Mutating a minibinder against Cas2

The target is the bacterial CRISPR-associated endoribonuclease Cas2: MRVLLFFDLPMETPKERYFYNRFRRSLLKEGFIMQQKSVYTKLALNSSSVNLIKSRIKKDLPPNGLVQVLVVTERQFSSVDTFIGEVHYSNLDSTDRLIIL

The starting design is a 76-residue minibinder: SNRYLRRLIVEGHSLYKQIKKAQKKGDKKKAKRLKKKAKKVLKRMRKYNRDPTLSLAMRIALFTVQGELQEALYGN

Here is the predicted structure of the unmutated complex.
């Protein structure tokens, strides 16, 4: 199992940036890997591990914003190919499952 | 609607790259103009955050570009 965490947290003020960075650091301390700026992942062995991970995330939630947690199988996660930006990387990644262009 | 969201994601990522390039060159006027566009794109993208019909791949792309835009707009 893999836990995916998506967030959209406000960053306009110094106080908002403080909570943004605090939440990011808590995810890293909990063993999440940053896949992208607002997309974090962690391997989980079983449902009990997933529940513990969710409980710890709930403890450190920032005061405002959106945090979404999704649990997927390893097969679901490994089947996702994401390509964003100038298509022209596409010649190097012609086996894509998803092209954002 | 998926087509429109794809266009928003592509536009947002392109804006991120252009903002970073303008900042590196010290072109403050261009960076400011691009950031104004980026704020509008980000606002439109956020409407999809809770859309249950997004595929996993689309959701990853959506939040990736939102994070890029926020870094470009508000990161130091």

All the target–binder structures here are computed, and the binding outcomes are predictions drawn from them rather than measurements.

The first variant changes K to M at position 17, E to I at 68 and Y to K at 74, and the result is a large predicted loss. In the starting design, binder K17 on helix 1 forms a salt bridge with target E86. On helix 3, binder E68 grazes target K37, and Y74 lies against target M11 and E12. The mutations remove a charge pair and an aromatic surface together, but the variant cannot be placed reliably on the target, so the blame cannot be divided.

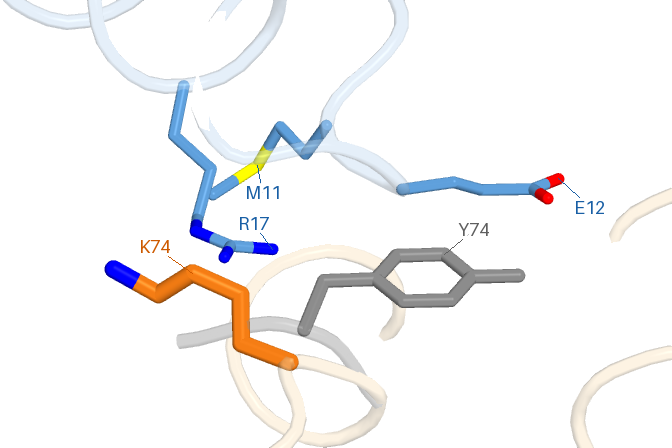
Y to K at position 74, laid onto the parent's pose near target M11, E12 and R17, with the old side chain gray, the new one orange and target residues blue. Each close-up shows one of several predicted models, with close polar atoms joined by dashes; only those that persist from model to model count as bonds in the text.

Changing Q to I at position 70 and E to T at 71, both on helix 3, is strongly disfavored by the calculation. The parent's Q70 hydrogen-bonds to the backbone of target L9 and rests on M11, while its E71 pairs with target K37. Isoleucine cannot make that hydrogen bond, and threonine is short and uncharged. Losing both polar anchors may be why no dependable pose emerges.

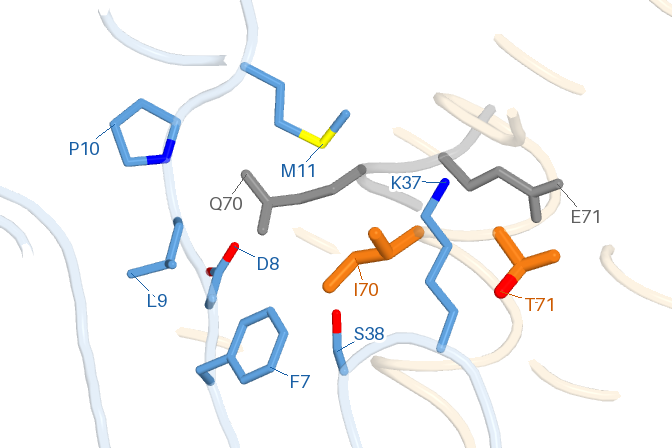
Q to I at position 70 and E to T at 71, with target F7 through M11, K37 and S38.

With R to Q at position 46, on helix 2, the design comes out behind in the prediction. The arginine forms a salt bridge with target D8. Glutamine still touches D8 and hydrogen-bonds to it, and binder Y74 picks up a hydrogen bond to target E12. These apparently do not make up for the missing charge, which suggests that D8 prefers a positive partner.

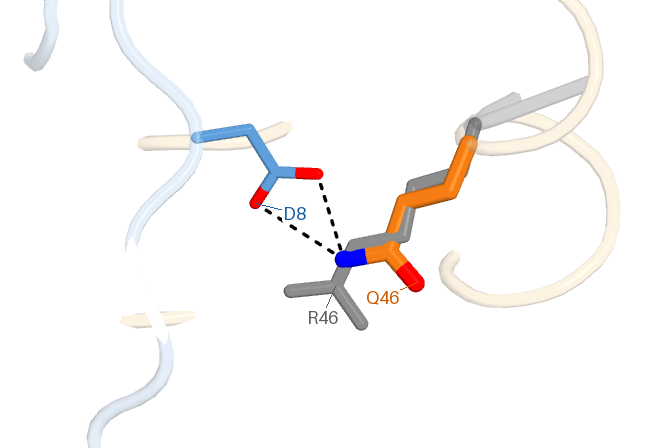
R to Q at position 46, beside target D8.

F to V at position 63 together with E to Q at 71 gives a large predicted loss. Binder F63, on helix 3, sits on the strand residues F6, F7 and L66 of the target. Valine offers much less hydrophobic surface, and glutamine at 71 cannot keep the salt bridge to target K37. The model finds no trustworthy pose, and either mutation could be responsible.

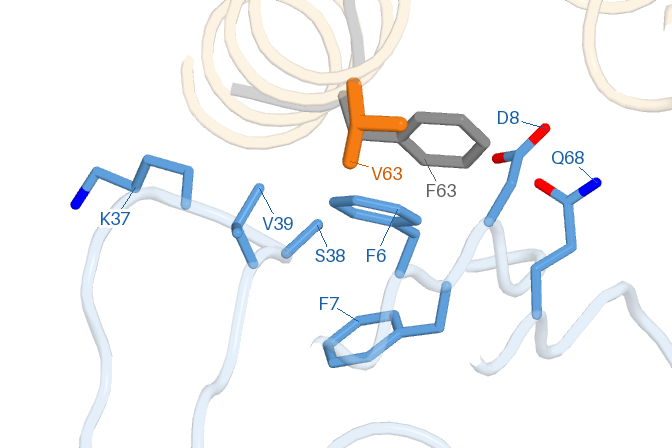
F to V at position 63, among target F6, F7, D8, K37, S38, V39 and Q68.

A to S at position 57, on helix 3, is favored by the calculation. The alanine only brushes target V80 and T82, and the serine is just as lightly engaged, with V80 and L101. Elsewhere, binder R6 now leans on target I100. A small polar side chain may suit this spot beside the target's loops, though contacts this faint explain little. The variant becomes the parent, carrying S57 forward.

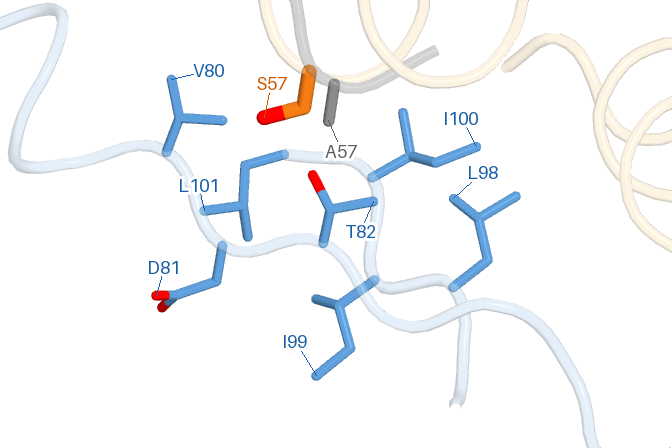
A to S at position 57, with target V80 through T82 and L98 through L101.

The next variant combines Q to K at position 18, K to Q at 21 and R to H at 59, and it falls far behind in the prediction. Positions 18 and 21, on helix 1, have no lasting contact with the target before or after. On helix 3, histidine at 59 keeps the arginine's packing on target F6 and its hydrogen bond to target Q68. Arginine's reach or charge may matter, but the contacts do not account for the loss.

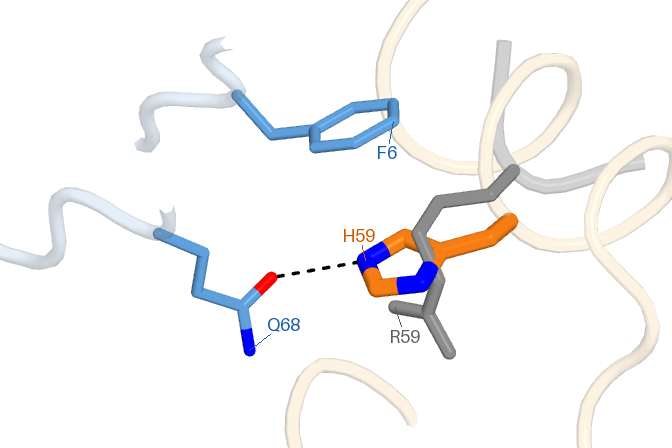
R to H at position 59, next to target F6 and Q68.

A large predicted loss follows from R to E at position 46, L to F at 56 and Y to M at 74. In the parent, R46 pairs with target D8, L56 on helix 3 fits against target L4 and V80, and Y74 covers target M11 and E12. Glutamate facing D8 would probably be repelled, consistent with the cost of merely neutralizing position 46. With three mutations and no reliable pose, however, that remains an inference.

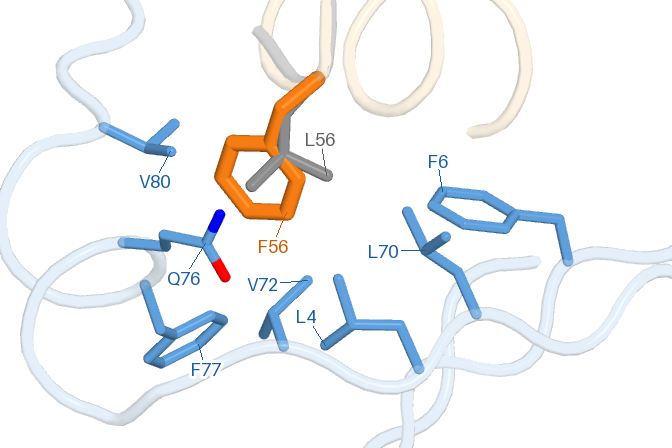
L to F at position 56, laid onto the parent's pose among target L4, F6, L70, V72, Q76, F77 and V80.

Q to K at position 23 with G to M at 75 comes out ahead in the prediction. Position 23, on helix 1, stays clear of the target. Position 75 lies in the loop after helix 3, where glycine hardly reaches target M11 and methionine packs against it. Binder Y74 also gains a hydrogen bond to target E12. The added hydrophobic contact is the likelier cause, although neither mutation is tested alone. Both pass into the new parent.

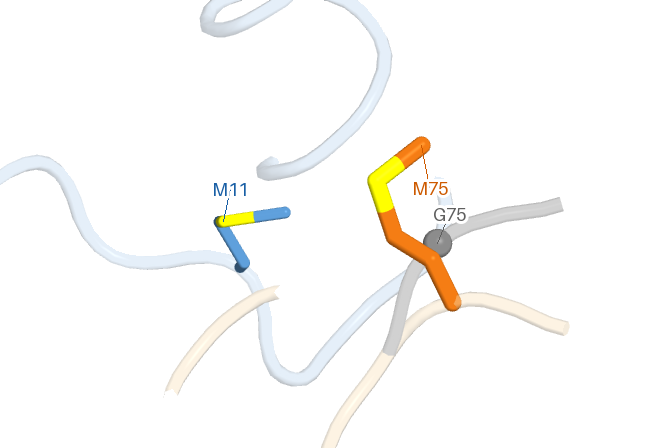
G to M at position 75, beside target M11.

The calculation strongly disfavors H to L at position 13 combined with F to M at 63. On helix 1, the parent's H13 only skims target Y89, whereas leucine packs on target I84. Methionine at 63 holds on to target F6 and F7 but gives up L66, and binder R59 loses its hydrogen bond to target Q68. The visible damage centers on position 63, so a flexible chain seems a poor substitute for the ring, though L13 may contribute.

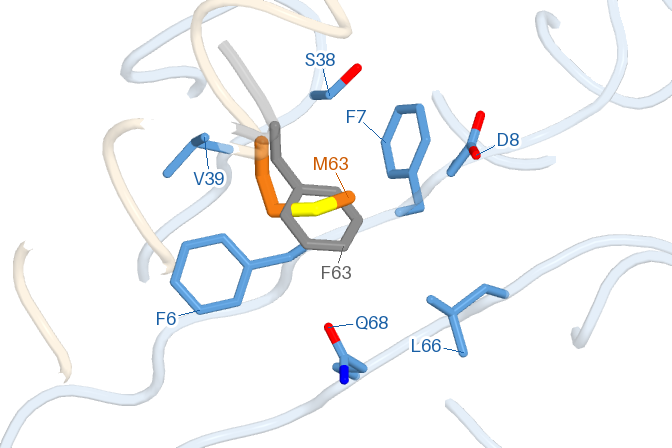
F to M at position 63, with target F6, F7, D8, S38, V39, L66 and Q68.

On its own, F to V at position 63 produces a large predicted loss. Valine keeps target F6 and touches S38 and V39, but it no longer reaches F7 or L66. As with methionine, the hydrogen bond from binder R59 to target Q68 disappears. This variant isolates the position, and it suggests that the broad phenyl ring both spans the patch and helps keep a neighboring interaction in place.

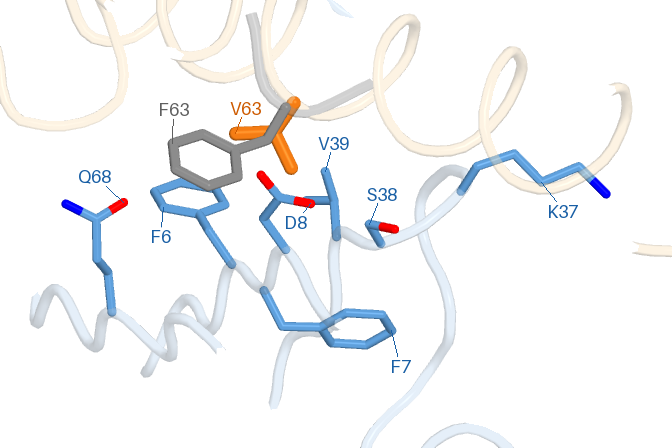
F to V at position 63, surrounded by target F6, F7, D8, K37, S38, V39 and Q68.

T to P at position 64 puts the design far behind in the prediction. Threonine rests on target Q36, and proline touches Q36 and V39, but the whole binder shifts. Binder N49, on helix 2, loses its hydrogen bond to target D8, its packing on L66 and its backbone hydrogen bond to Q68. Binder R50 and Q66 engage D8 instead. Proline lacks the amide hydrogen that a helix needs, so it probably distorts helix 3 and unseats contacts well beyond its own.

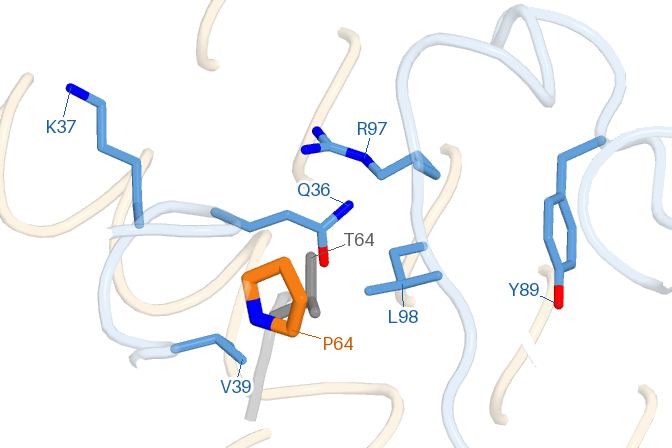
T to P at position 64, with target Q36, K37, V39, Y89, R97 and L98.

K to A at position 25 leaves the prediction essentially unchanged. Neither side chain at this helix 1 position makes a steady contact with the target, so there is presumably little to gain or lose. The parent keeps its lysine.

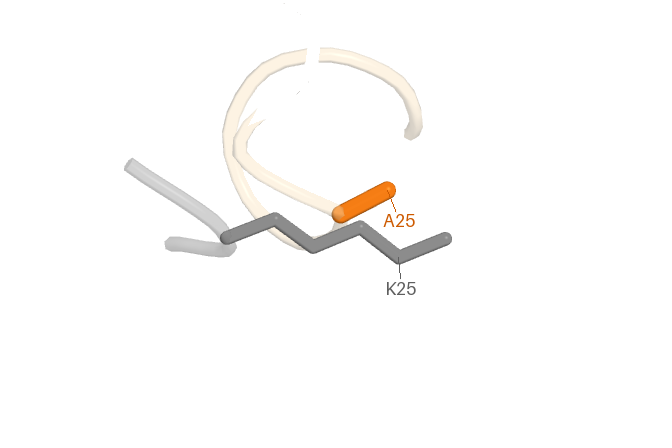
K to A at position 25, with no target residue close enough to be drawn.

Tried alone, L to F at position 56 is disfavored by the calculation. Leucine sits on target L4 and V80. Phenylalanine keeps V80 but leaves L4 for target L70, V72 and Q76, and binder Y74 loses its hydrogen bond to target E12. The ring touches more of the target, yet it seems to fit less well than the smaller aliphatic side chain.

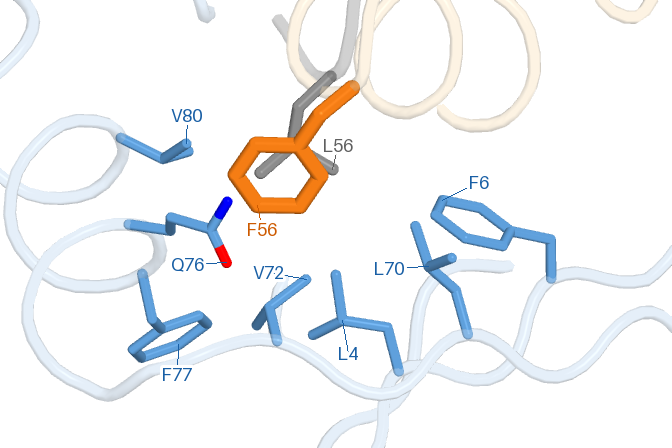
L to F at position 56, among target L4, F6, L70, V72, Q76, F77 and V80.

Combining K to A at position 25, M to L at 45 and Q to K at 70 brings a predicted gain. Position 25 and position 45, on helix 2, remain out of contact. Lysine at 70 preserves the glutamine's hydrogen bond to the backbone of target L9 and its packing on M11, and it adds a salt bridge to target D8. Elsewhere, binder R6 packs on target L101, binder S57 hydrogen-bonds to the backbone of target D81, and binder M58 meets target F83. Since A25 alone is neutral, the new charge pair is a plausible cause, but it is not separated from L45. All three mutations join the parent.

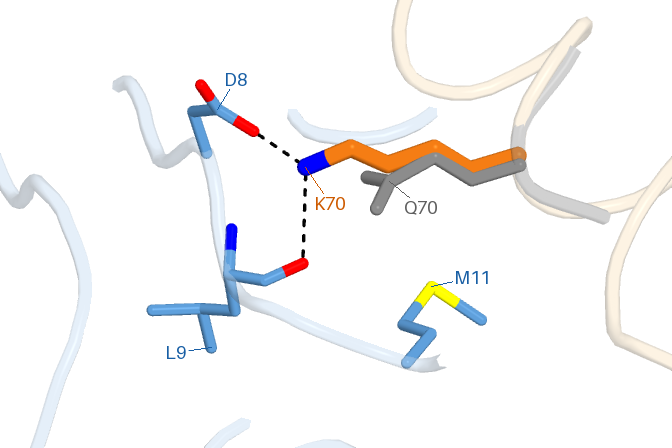
Q to K at position 70, with target D8, L9 and M11.

I to H at position 60 paired with Y to E at 74 comes out far behind in the prediction. Binder I60, on helix 3, nestles among target F6, V39 and V80, a hydrophobic setting likely to be uncomfortable for histidine. Glutamate at 74 removes the ring from target M11 and would bring a negative charge near target E12. Either could explain why the variant has no convincing pose.

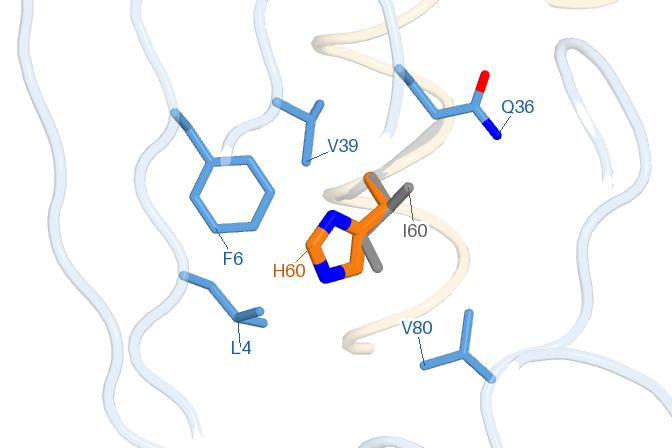
I to H at position 60, laid onto the parent's pose with target L4, F6, Q36, V39 and V80.

E to D at position 71 registers a predicted loss. Aspartate still touches target K37 but does not form the glutamate's salt bridge. The charge is the same, so the side chain, shorter by one methylene, probably cannot bring its carboxylate into position. The parent retains E71.

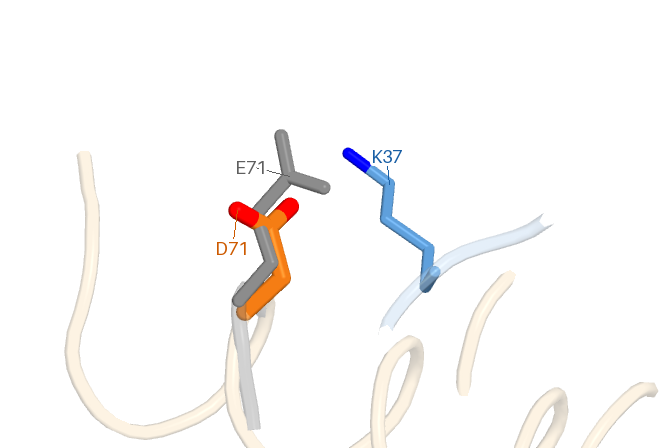
E to D at position 71, beside target K37.

The best design overall carries K23, A25, L45, S57, K70 and M75. It is far ahead of the start in the prediction, and its interface is modeled with confidence: SNRYLRRLIVEGHSLYKQIKKAKKAGDKKKAKRLKKKAKKVLKRLRKYNRDPTLSLSMRIALFTVQGELKEALYMN

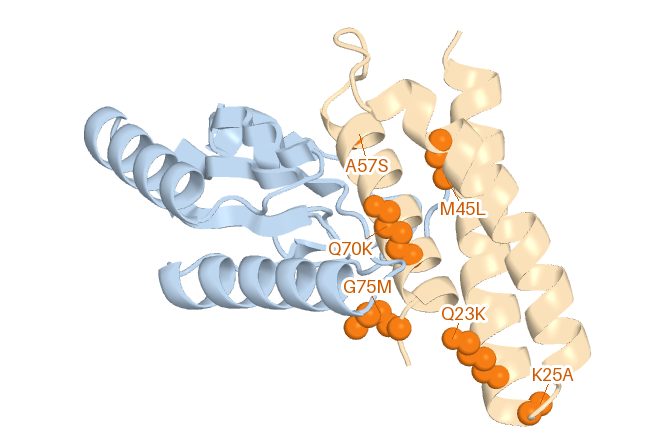
The whole final complex, with the target pale blue, the binder pale orange and the side chains that differ from the start as orange spheres.

The predictions favor a binder that lays an unbroken helix 3 across the hydrophobic strand residues of Cas2. Binder position 63 does best with phenylalanine over target F6, F7 and L66, and position 56 with leucine against target L4 and V80. Isoleucine at 60 and tyrosine at 74 look worth keeping, though they are only changed alongside other residues. At the margins, the favored designs have serine at 57 near the backbone of target D81 and methionine at 75 on target M11.

Around that core, the calculation favors long side chains of complementary charge: binder R46 and K70 toward target D8, and binder E71 toward target K37. Binder N49 and R59 supply hydrogen bonds to target Q68 in the best design. The predictions argue against removing the positive charge at 46, shortening the acid at 71, replacing the ring at 63 with a smaller or more flexible side chain, putting a ring at 56, or placing proline at 64 within the helix.